Minibinder variants against a bacterial putative pre-16S rRNA nuclease

Target, a putative pre-16S rRNA nuclease: MVIISFDVGVKRIGVAVCDANQIIASPLKTLINNNNLDIELKKIFKEYNPEKILIGNPVNMDGSKNNSIDFIEKFVNKIKNLFPDKEIIFWDERLTSKDAEEIMIKANTSRKKRKNKIDMVAAALILRSYLNSNRLR

Starting binder: SDKEFIEELASELDPLEEDGPYKIFLIVFVRAGDDPNLFAKAMIRLYQKIKELYEEGKLTEEEYKEAMRRLFEFVAKQGEGKKAFDKLLKKEQ

Computed backbone of the complex, before any changes:
């Protein structure tokens, strides 16, 4: 069963995928949150045909909503309209932010290289966290 | 240099961390993209660290076996990275 995960931002959306065996959460690409987003999403879903869609849900440490919720809701509605038969799962991304930062530091590379990959790595970490939780249970 | 990168990475590795090989995969991806050779070098260095710690008595036999199982299981799924890893592994044996 293929799962695609999204790290949804205002300008960019990180995408990661696992294979049918759900062993490896792999960074896939970063999408630009613009008028071509529907076309890019359709291409990805045609190629991978995921059964589940995982969306990172940023929640403040105290559980309150933040301003980023509105553009996530817009993205979720777009996914529901384009792919109404796919299961959508929200997953807590709060703990993956530290791992993403650590990975960027340990890569010891230019800011440009890090900036080009941080969103898709964040999506991969969200997906990895989900897969680890289900595997242990 | 890639050599210095791998040694700095190795100095901070916890071979008992369940997600260790996966985090190395992501670190290499950020540094160099999909680079099977750099990935393989990093995984060989992890392999060497596991052996070193076991030979020094710092890992139990169970810890050693589990760390190696996680490493090889992860590498087995890496396609071109596995091929590069297997080539380097022959030199270690």
């Amino acid at each position: 069963m293929v799962i695609i995960s999204f790290d949804v931002g205002v300008k960019r959306i990180g995408v990661a995928v696992c294979d049918a065996n759900q062993i490896i959460a792999s960074p896939l690409k970063t999408l630009i949150n613009n008028n071509n987003l529907d076309i890019e999403l359709k291409k990805i879903f045609k190629e991978y045909n995921p059964e589940k869609i995982l969306i990172g849900n940023p929640v403040n440490m105290d559980g309150s909503k933040n301003n980023s919720i509105d553009f996530i809701e817009k993205f979720v509605n777009k996914i529901k309209n384009l792919f109404p038969d796919k299961e959508i799962i929200f997953w807590d991304e709060r703990l993956t932010s530290k791992d993403a930062e650590e990975i960027m530091i340990k890569a010891n590379t230019s800011r440009k290289k890090r900036k080009n990959k941080i969103d898709m790595v964040a999506a991969a970490l969200i997906l990895r966290s989900y897969l680890n939780s289900n595997r242990l249970r | 240099s890639d050599k210095e990168f791998i040694e700095e990475l190795a100095s901070e590795l916890d071979p008992l961390e369940e997600d260790g090989p996966y985090k190395i995969f992501l670190i290499v991806f950020v540094r160099a993209g999909d680079d099977p050779n750099l990935f393989a070098k990093a995984m060989i260095r992890l392999y060497q660290k596991i052996k070193e710690l076991y030979e020094e008595g710092k890992l139990t036999e169970e810890e050693y076996k589990e760390a190696m199982r996680r490493l090889f299981e992860f590498v087995a799924k890496q396609g071109e990275g596995k091929k590069a890893f297997d080539k380097l592994l022959k030199k270690e044996q």

All structures and binding outcomes here are computed predictions, not measurements.

When D19Q/F29R is introduced into the starting binder, the first baseline, predicted binding declines sharply. In binder helix 2, D19 forms a salt bridge with target R128 and hydrogen-bonds to N132, while F29 packs against target P27, K117, M120 and V121. The variant has no reliable pose. Losing the charge pair or putting arginine in a largely nonpolar site could each be responsible.

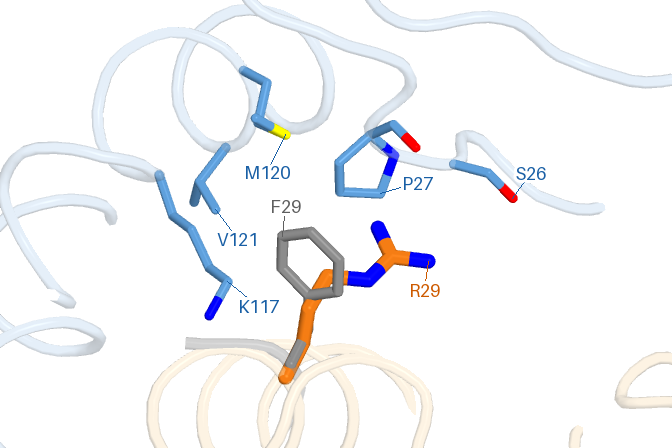
F29R overlaid on the earlier pose near target P27, K117, M120 and V121, with the old side chain gray, the new one orange and target residues blue. Here and below, any dashes link polar atoms that lie close in one sampled model; the text follows the consensus of the predictions, so the two can differ.

With E8H/Y22D, the binder is expected to bind far worse. Binder E8 only grazes target N108, but Y22, in helix 2, lies against target A25 and R128 and hydrogen-bonds to the backbone of A25 and A124. No dependable pose emerges. Aspartate may be too short to reach that backbone, though its effect is not isolated.

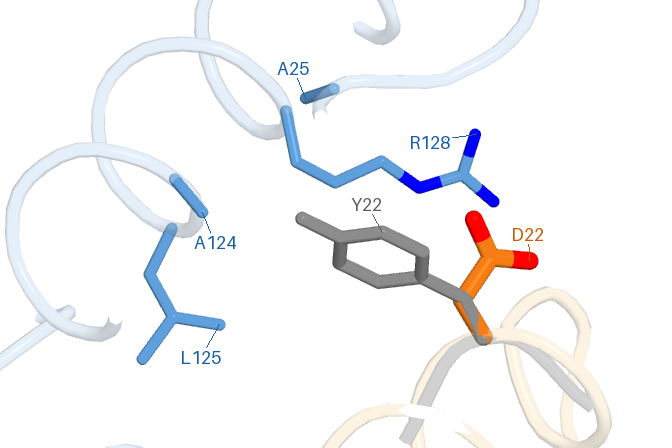
Y22D overlaid on the earlier pose near target A25, A124, L125 and R128.

With Y22V/L26I in place, modelled binding is much weaker, and the binder's placement is uncertain. Binder L26 normally nestles against target P27, I103 and L125. Valine cannot make the tyrosine's hydrogen bonds, and both replacements branch close to the backbone, which may suit this helix poorly.

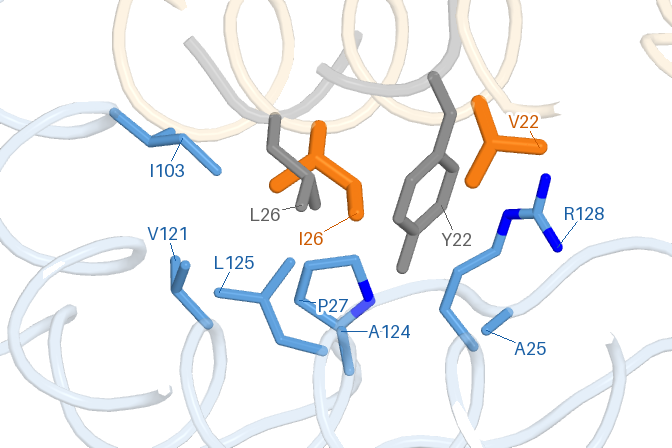
L26I and Y22V near target A25, P27, I103, A124, L125 and R128.

L26W produces no net change in predicted binding. The tryptophan keeps the leucine's partners, adds target A25, A124 and R128, and hydrogen-bonds to the A25 backbone. However, the pose shifts and binder Y22 loses its hydrogen bonds to target A25 and A124, so gains and losses may cancel. The baseline keeps leucine.

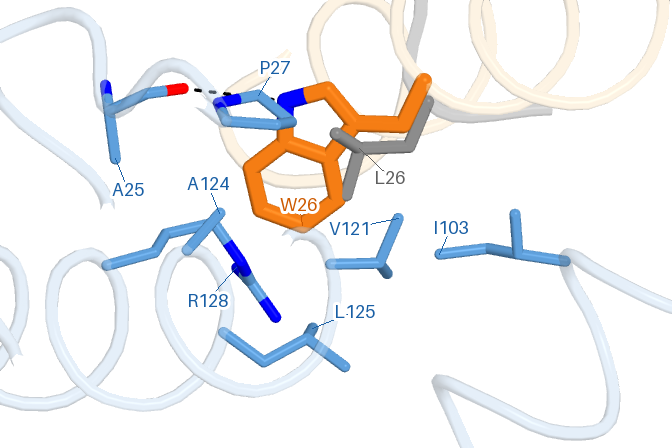
L26W among target A25, P27, I103, A124, L125 and R128.

The binder is changed by L26A, and what follows is a large predicted impairment. No credible pose remains. Alanine probably leaves a gap against target P27, I103 and L125, suggesting that this nonpolar site needs a sizeable side chain.

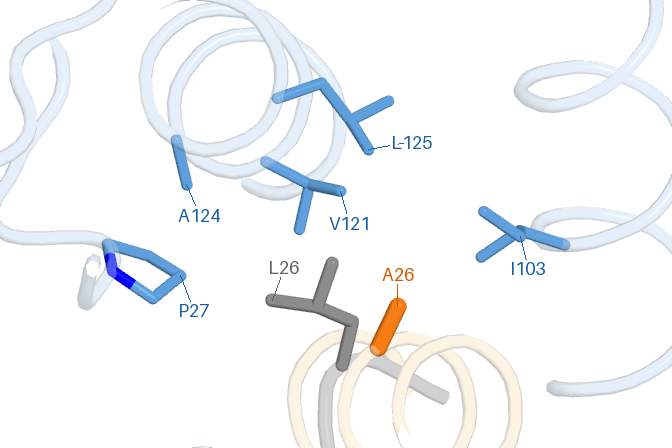
L26A facing target P27, I103, V121, A124 and L125.

When F74A is introduced, computed binding holds steady. F74, in binder helix 4, only brushes target I24, and alanine makes no lasting contact. The ring appears dispensable in this baseline, which stays unchanged.

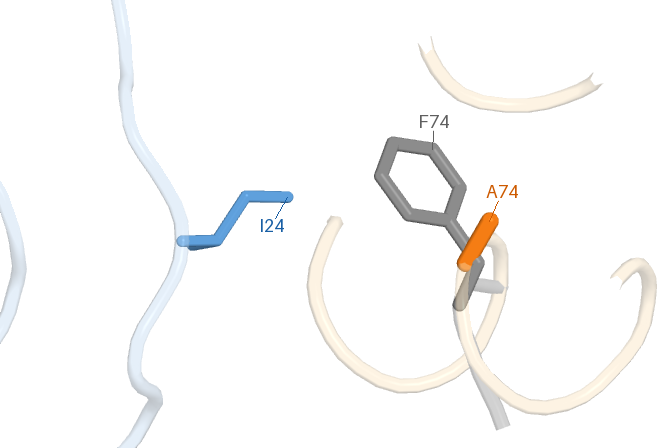
F74A near target I24.

If I27H/K77F is made, the binder is predicted to bind much worse. Binder I27 rests on I103, K106 and A107 in a target helix, and the more polar histidine loses A107. Binder R31 also loses its hydrogen bonds to the backbone of target A107 and N108. F77 retains the lysine's contacts with target I23 and I24, so suspicion falls on H27, without proof.

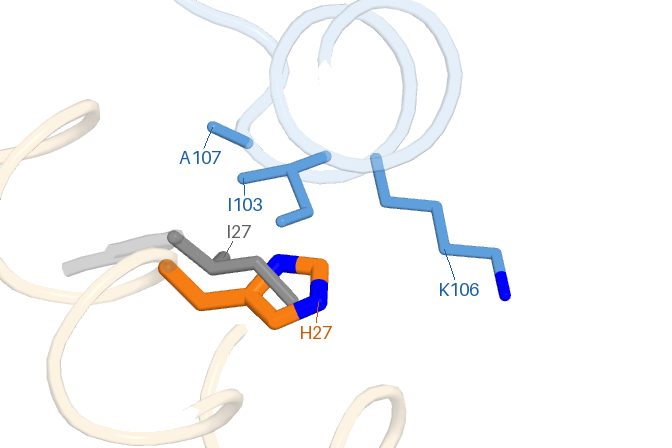
I27H against target I103, K106 and A107.

With R31Y/Q78L in place, the binder is expected to bind about the same. Tyrosine gives up the arginine's backbone hydrogen bonds and only skims target A107, while binder L78 settles against target I24, which glutamine hardly reached. The new nonpolar contact may offset the loss. Neither mutation is kept.

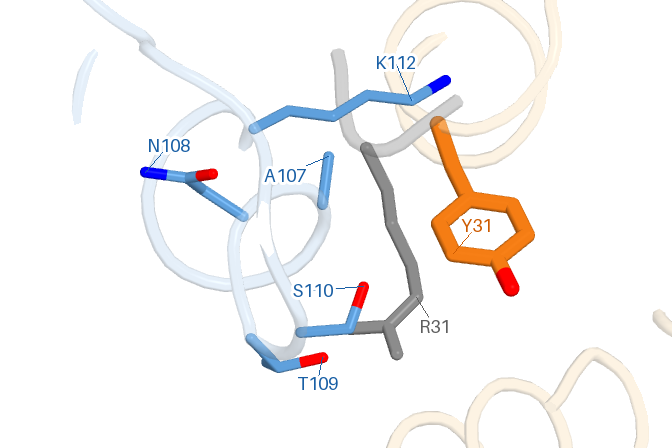
R31Y near target A107, N108 and T109.

D19E/V30Y produces a large loss in predicted binding, with no trustworthy pose. Glutamate preserves the charge facing target R128. Tyrosine is much bulkier than binder V30, which fits against target M104, A107 and R114, so crowding is a possible cause.

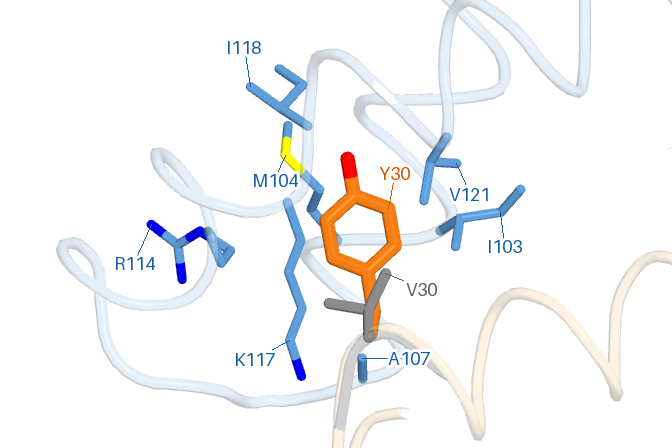
V30Y near target M104, A107, R114 and K117.

The binder is changed by Y22W, with no net effect on modelled binding. Tryptophan still hydrogen-bonds to the target A25 backbone, loses the bond to A124, and packs against target A124, L125 and R128. A different ring with a hydrogen-bond donor seems an adequate substitute, but the baseline keeps tyrosine.

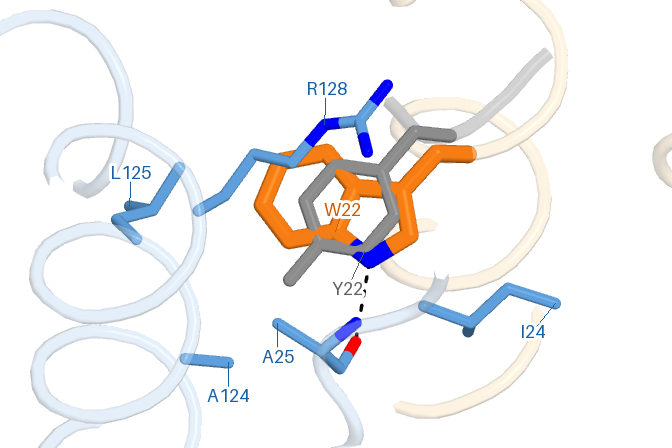
Y22W beside target A25, A124, L125 and R128.

When F29W is introduced, predicted binding improves. Tryptophan meets the same target residues as phenylalanine, P27, K117, M120 and V121, although the backbone hydrogen bond to K117 is no longer seen. Its broader ring probably covers this patch more fully. Elsewhere, binder E8 gains a salt bridge with target K106. This variant becomes the baseline.

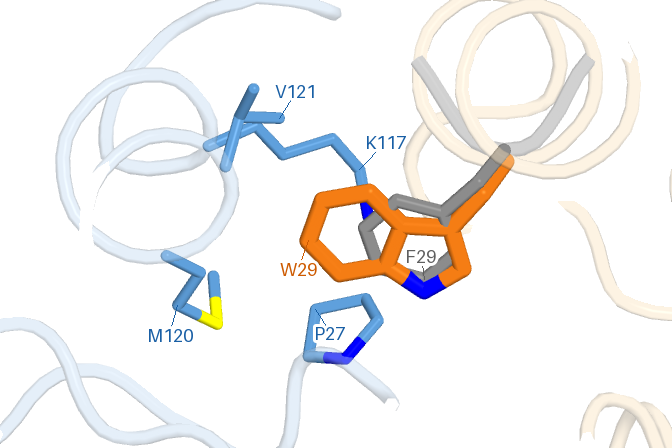
F29W against target P27, K117, M120 and V121.

With Y22M/F25E, the binder is expected to bind far worse than the new baseline. Methionine touches only target R128, losing the hydrogen bonds to the A25 and A124 backbone. Glutamate abandons the contact of binder F25 with target I24. Both changes plausibly loosen the hold around target I24 and A25.

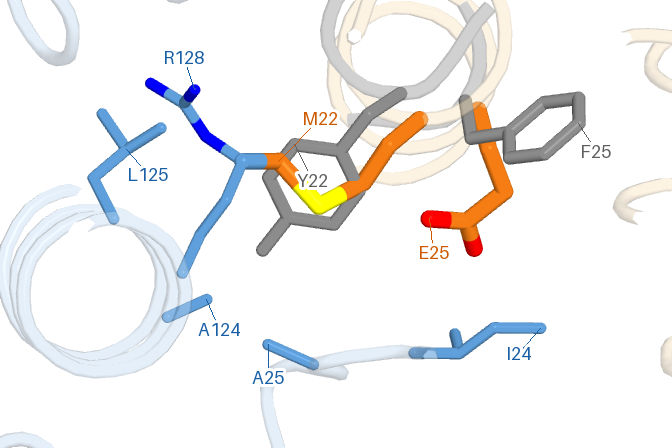
Y22M and F25E near target I24, A25, A124 and R128.

With R70M/E73G in helix 4, computed binding stays about the same. Methionine trades a hydrogen bond to the backbone of target I23 for packing against I24. Glycine removes a negative charge close to target D19, but also the packing against that residue and I23. These exchanges along the target loop may balance, and neither is kept.

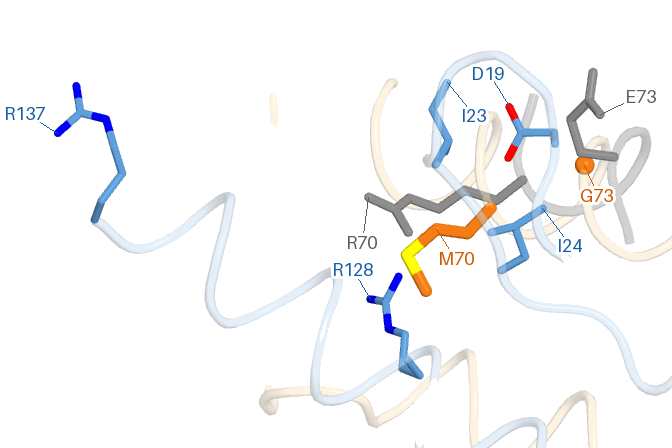
E73G and R70M near target D19, I23 and I24.

R31I produces a loss in predicted binding. Isoleucine still touches target A107 but cannot hydrogen-bond to the backbone of A107 and N108. The pose shifts, and binder E8 and E12 lose their salt bridges with target K106. Arginine may help position the binder here, though the earlier R31Y/Q78L result shows that its bonds are not always required.

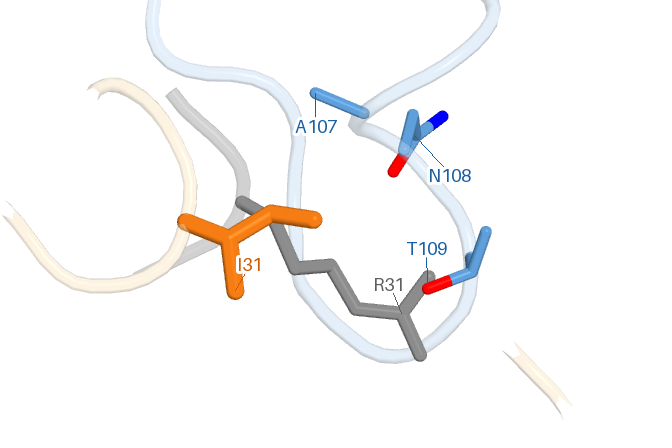
R31I near target A107, N108 and T109.

The binder is changed by D19E alone, with no net effect on predicted binding. Glutamate preserves the salt bridge to target R128 and the hydrogen bond to N132. This points to V30Y as the trouble in D19E/V30Y, although the baseline has since changed. Aspartate stays.

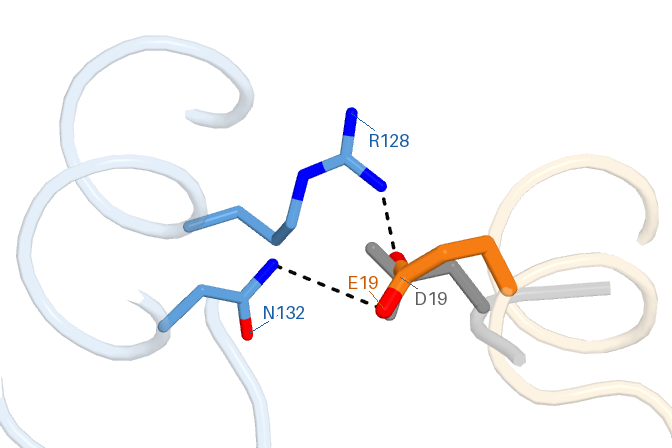
D19E beside target R128 and N132.

When R69M is introduced, modelled binding holds steady. In binder helix 4, methionine leans on target I23 just as arginine does, suggesting that this contact needs no charge. The mutation is not carried forward.

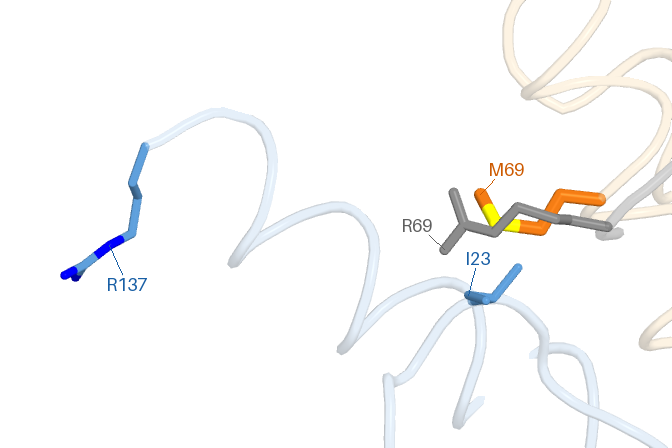
R69M near target I23 and R137.

If I27E/V30W is made, the binder is predicted to bind far worse, and no convincing pose is found. Glutamate brings charge to the nonpolar contact with target I103 and A107, while tryptophan adds bulk against target M104 and A107. Either could be harmful, echoing the variants containing H27 and Y30.

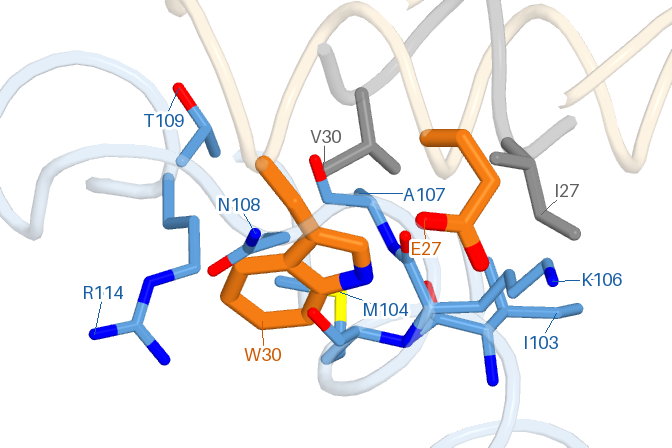
V30W and I27E overlaid on the earlier pose near target I103, M104, K106 and A107.

With F25V/R31G in place, the binder is predicted to bind worse. Valine no longer holds contact with target I24. Glycine makes a backbone hydrogen bond to target R111 but forfeits the arginine's contacts with target A107 and N108. As with R31I, binder F5 leaves target A107 and binder E8 loses target K106. The two mutations cannot be weighed separately.

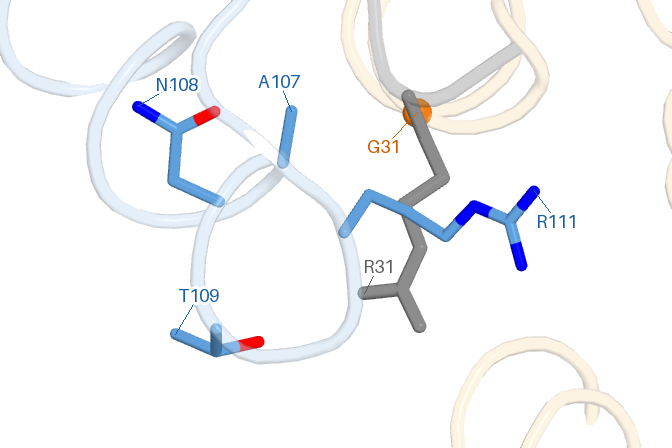
R31G near target A107, N108 and R111.

D19N/Y22Q produces a gain in predicted binding. Asparagine keeps the hydrogen bond to target N132 but drops the salt bridge with R128. Glutamine retains the packing against target I24, A25 and R128 and the hydrogen bond to the A25 backbone, losing the one to A124. Binder E18, L26 and F74 gain contacts with target N132, A124 and S26, respectively. The slimmer glutamine may let its neighbors settle closer, but neither mutation can be credited alone. Both enter the baseline.

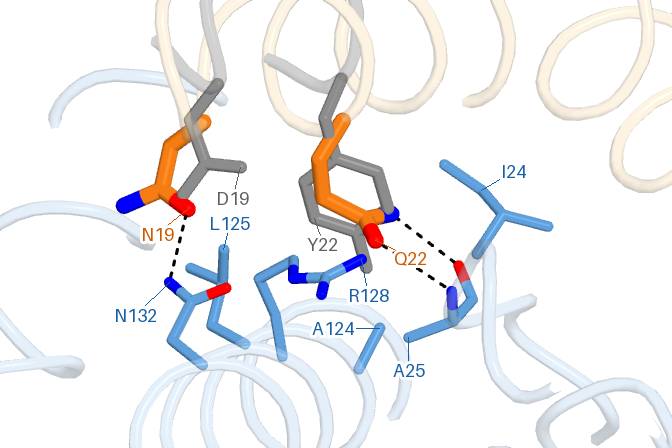
Y22Q and D19N near target I24, A25, A124, R128 and N132.

The best design carries D19N/Y22Q/F29W and is predicted to bind far better than the start, with a confidently modelled interface.

Final binder: SDKEFIEELASELDPLEENGPQKIFLIVWVRAGDDPNLFAKAMIRLYQKIKELYEEGKLTEEEYKEAMRRLFEFVAKQGEGKKAFDKLLKKEQ

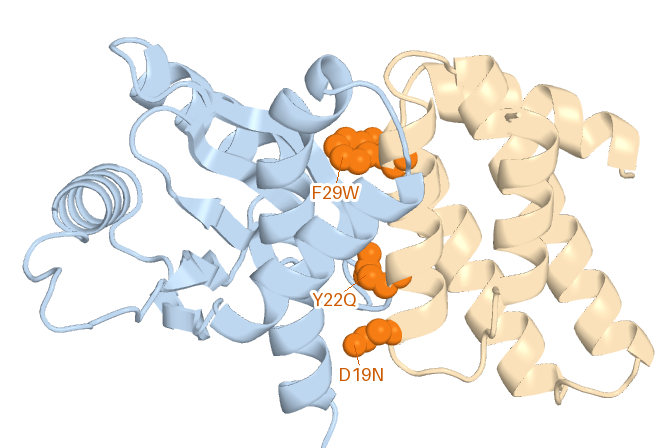
The final complex, with the target pale blue, the binder pale orange and the side chains that differ from the start shown as orange spheres.

The predictions favor a binder whose helix 2 lays nonpolar side chains between the target's A25–P27 strand and the helices bearing I103 and V121. Binder position 29 does best with tryptophan against target P27, K117, M120 and V121. Position 26 needs bulk against target P27, I103 and L125: leucine and tryptophan both serve, while alanine is strongly disfavored. Isoleucine at 27 and valine at 30 suit target I103, M104 and A107. Polar residues at 27, large rings at 30 and arginine at 29 look best avoided, although all were tested alongside other mutations.

At binder position 22, the predictions favor a side chain that can reach and hydrogen-bond to the target A25 backbone, as tyrosine, tryptophan and glutamine do. Variants with aspartate, valine or methionine there fare badly, each with a second mutation. Position 19 accepts aspartate, glutamate or, together with Q22, asparagine, all bonding to target N132, so the salt bridge to target R128 appears optional. Binder R31 is worth keeping for the backbone around target A107, and probably F25 for target I24. The helix 4 contacts with the target's I23–I24 loop appear more forgiving, with no predicted gain from the changes tried there.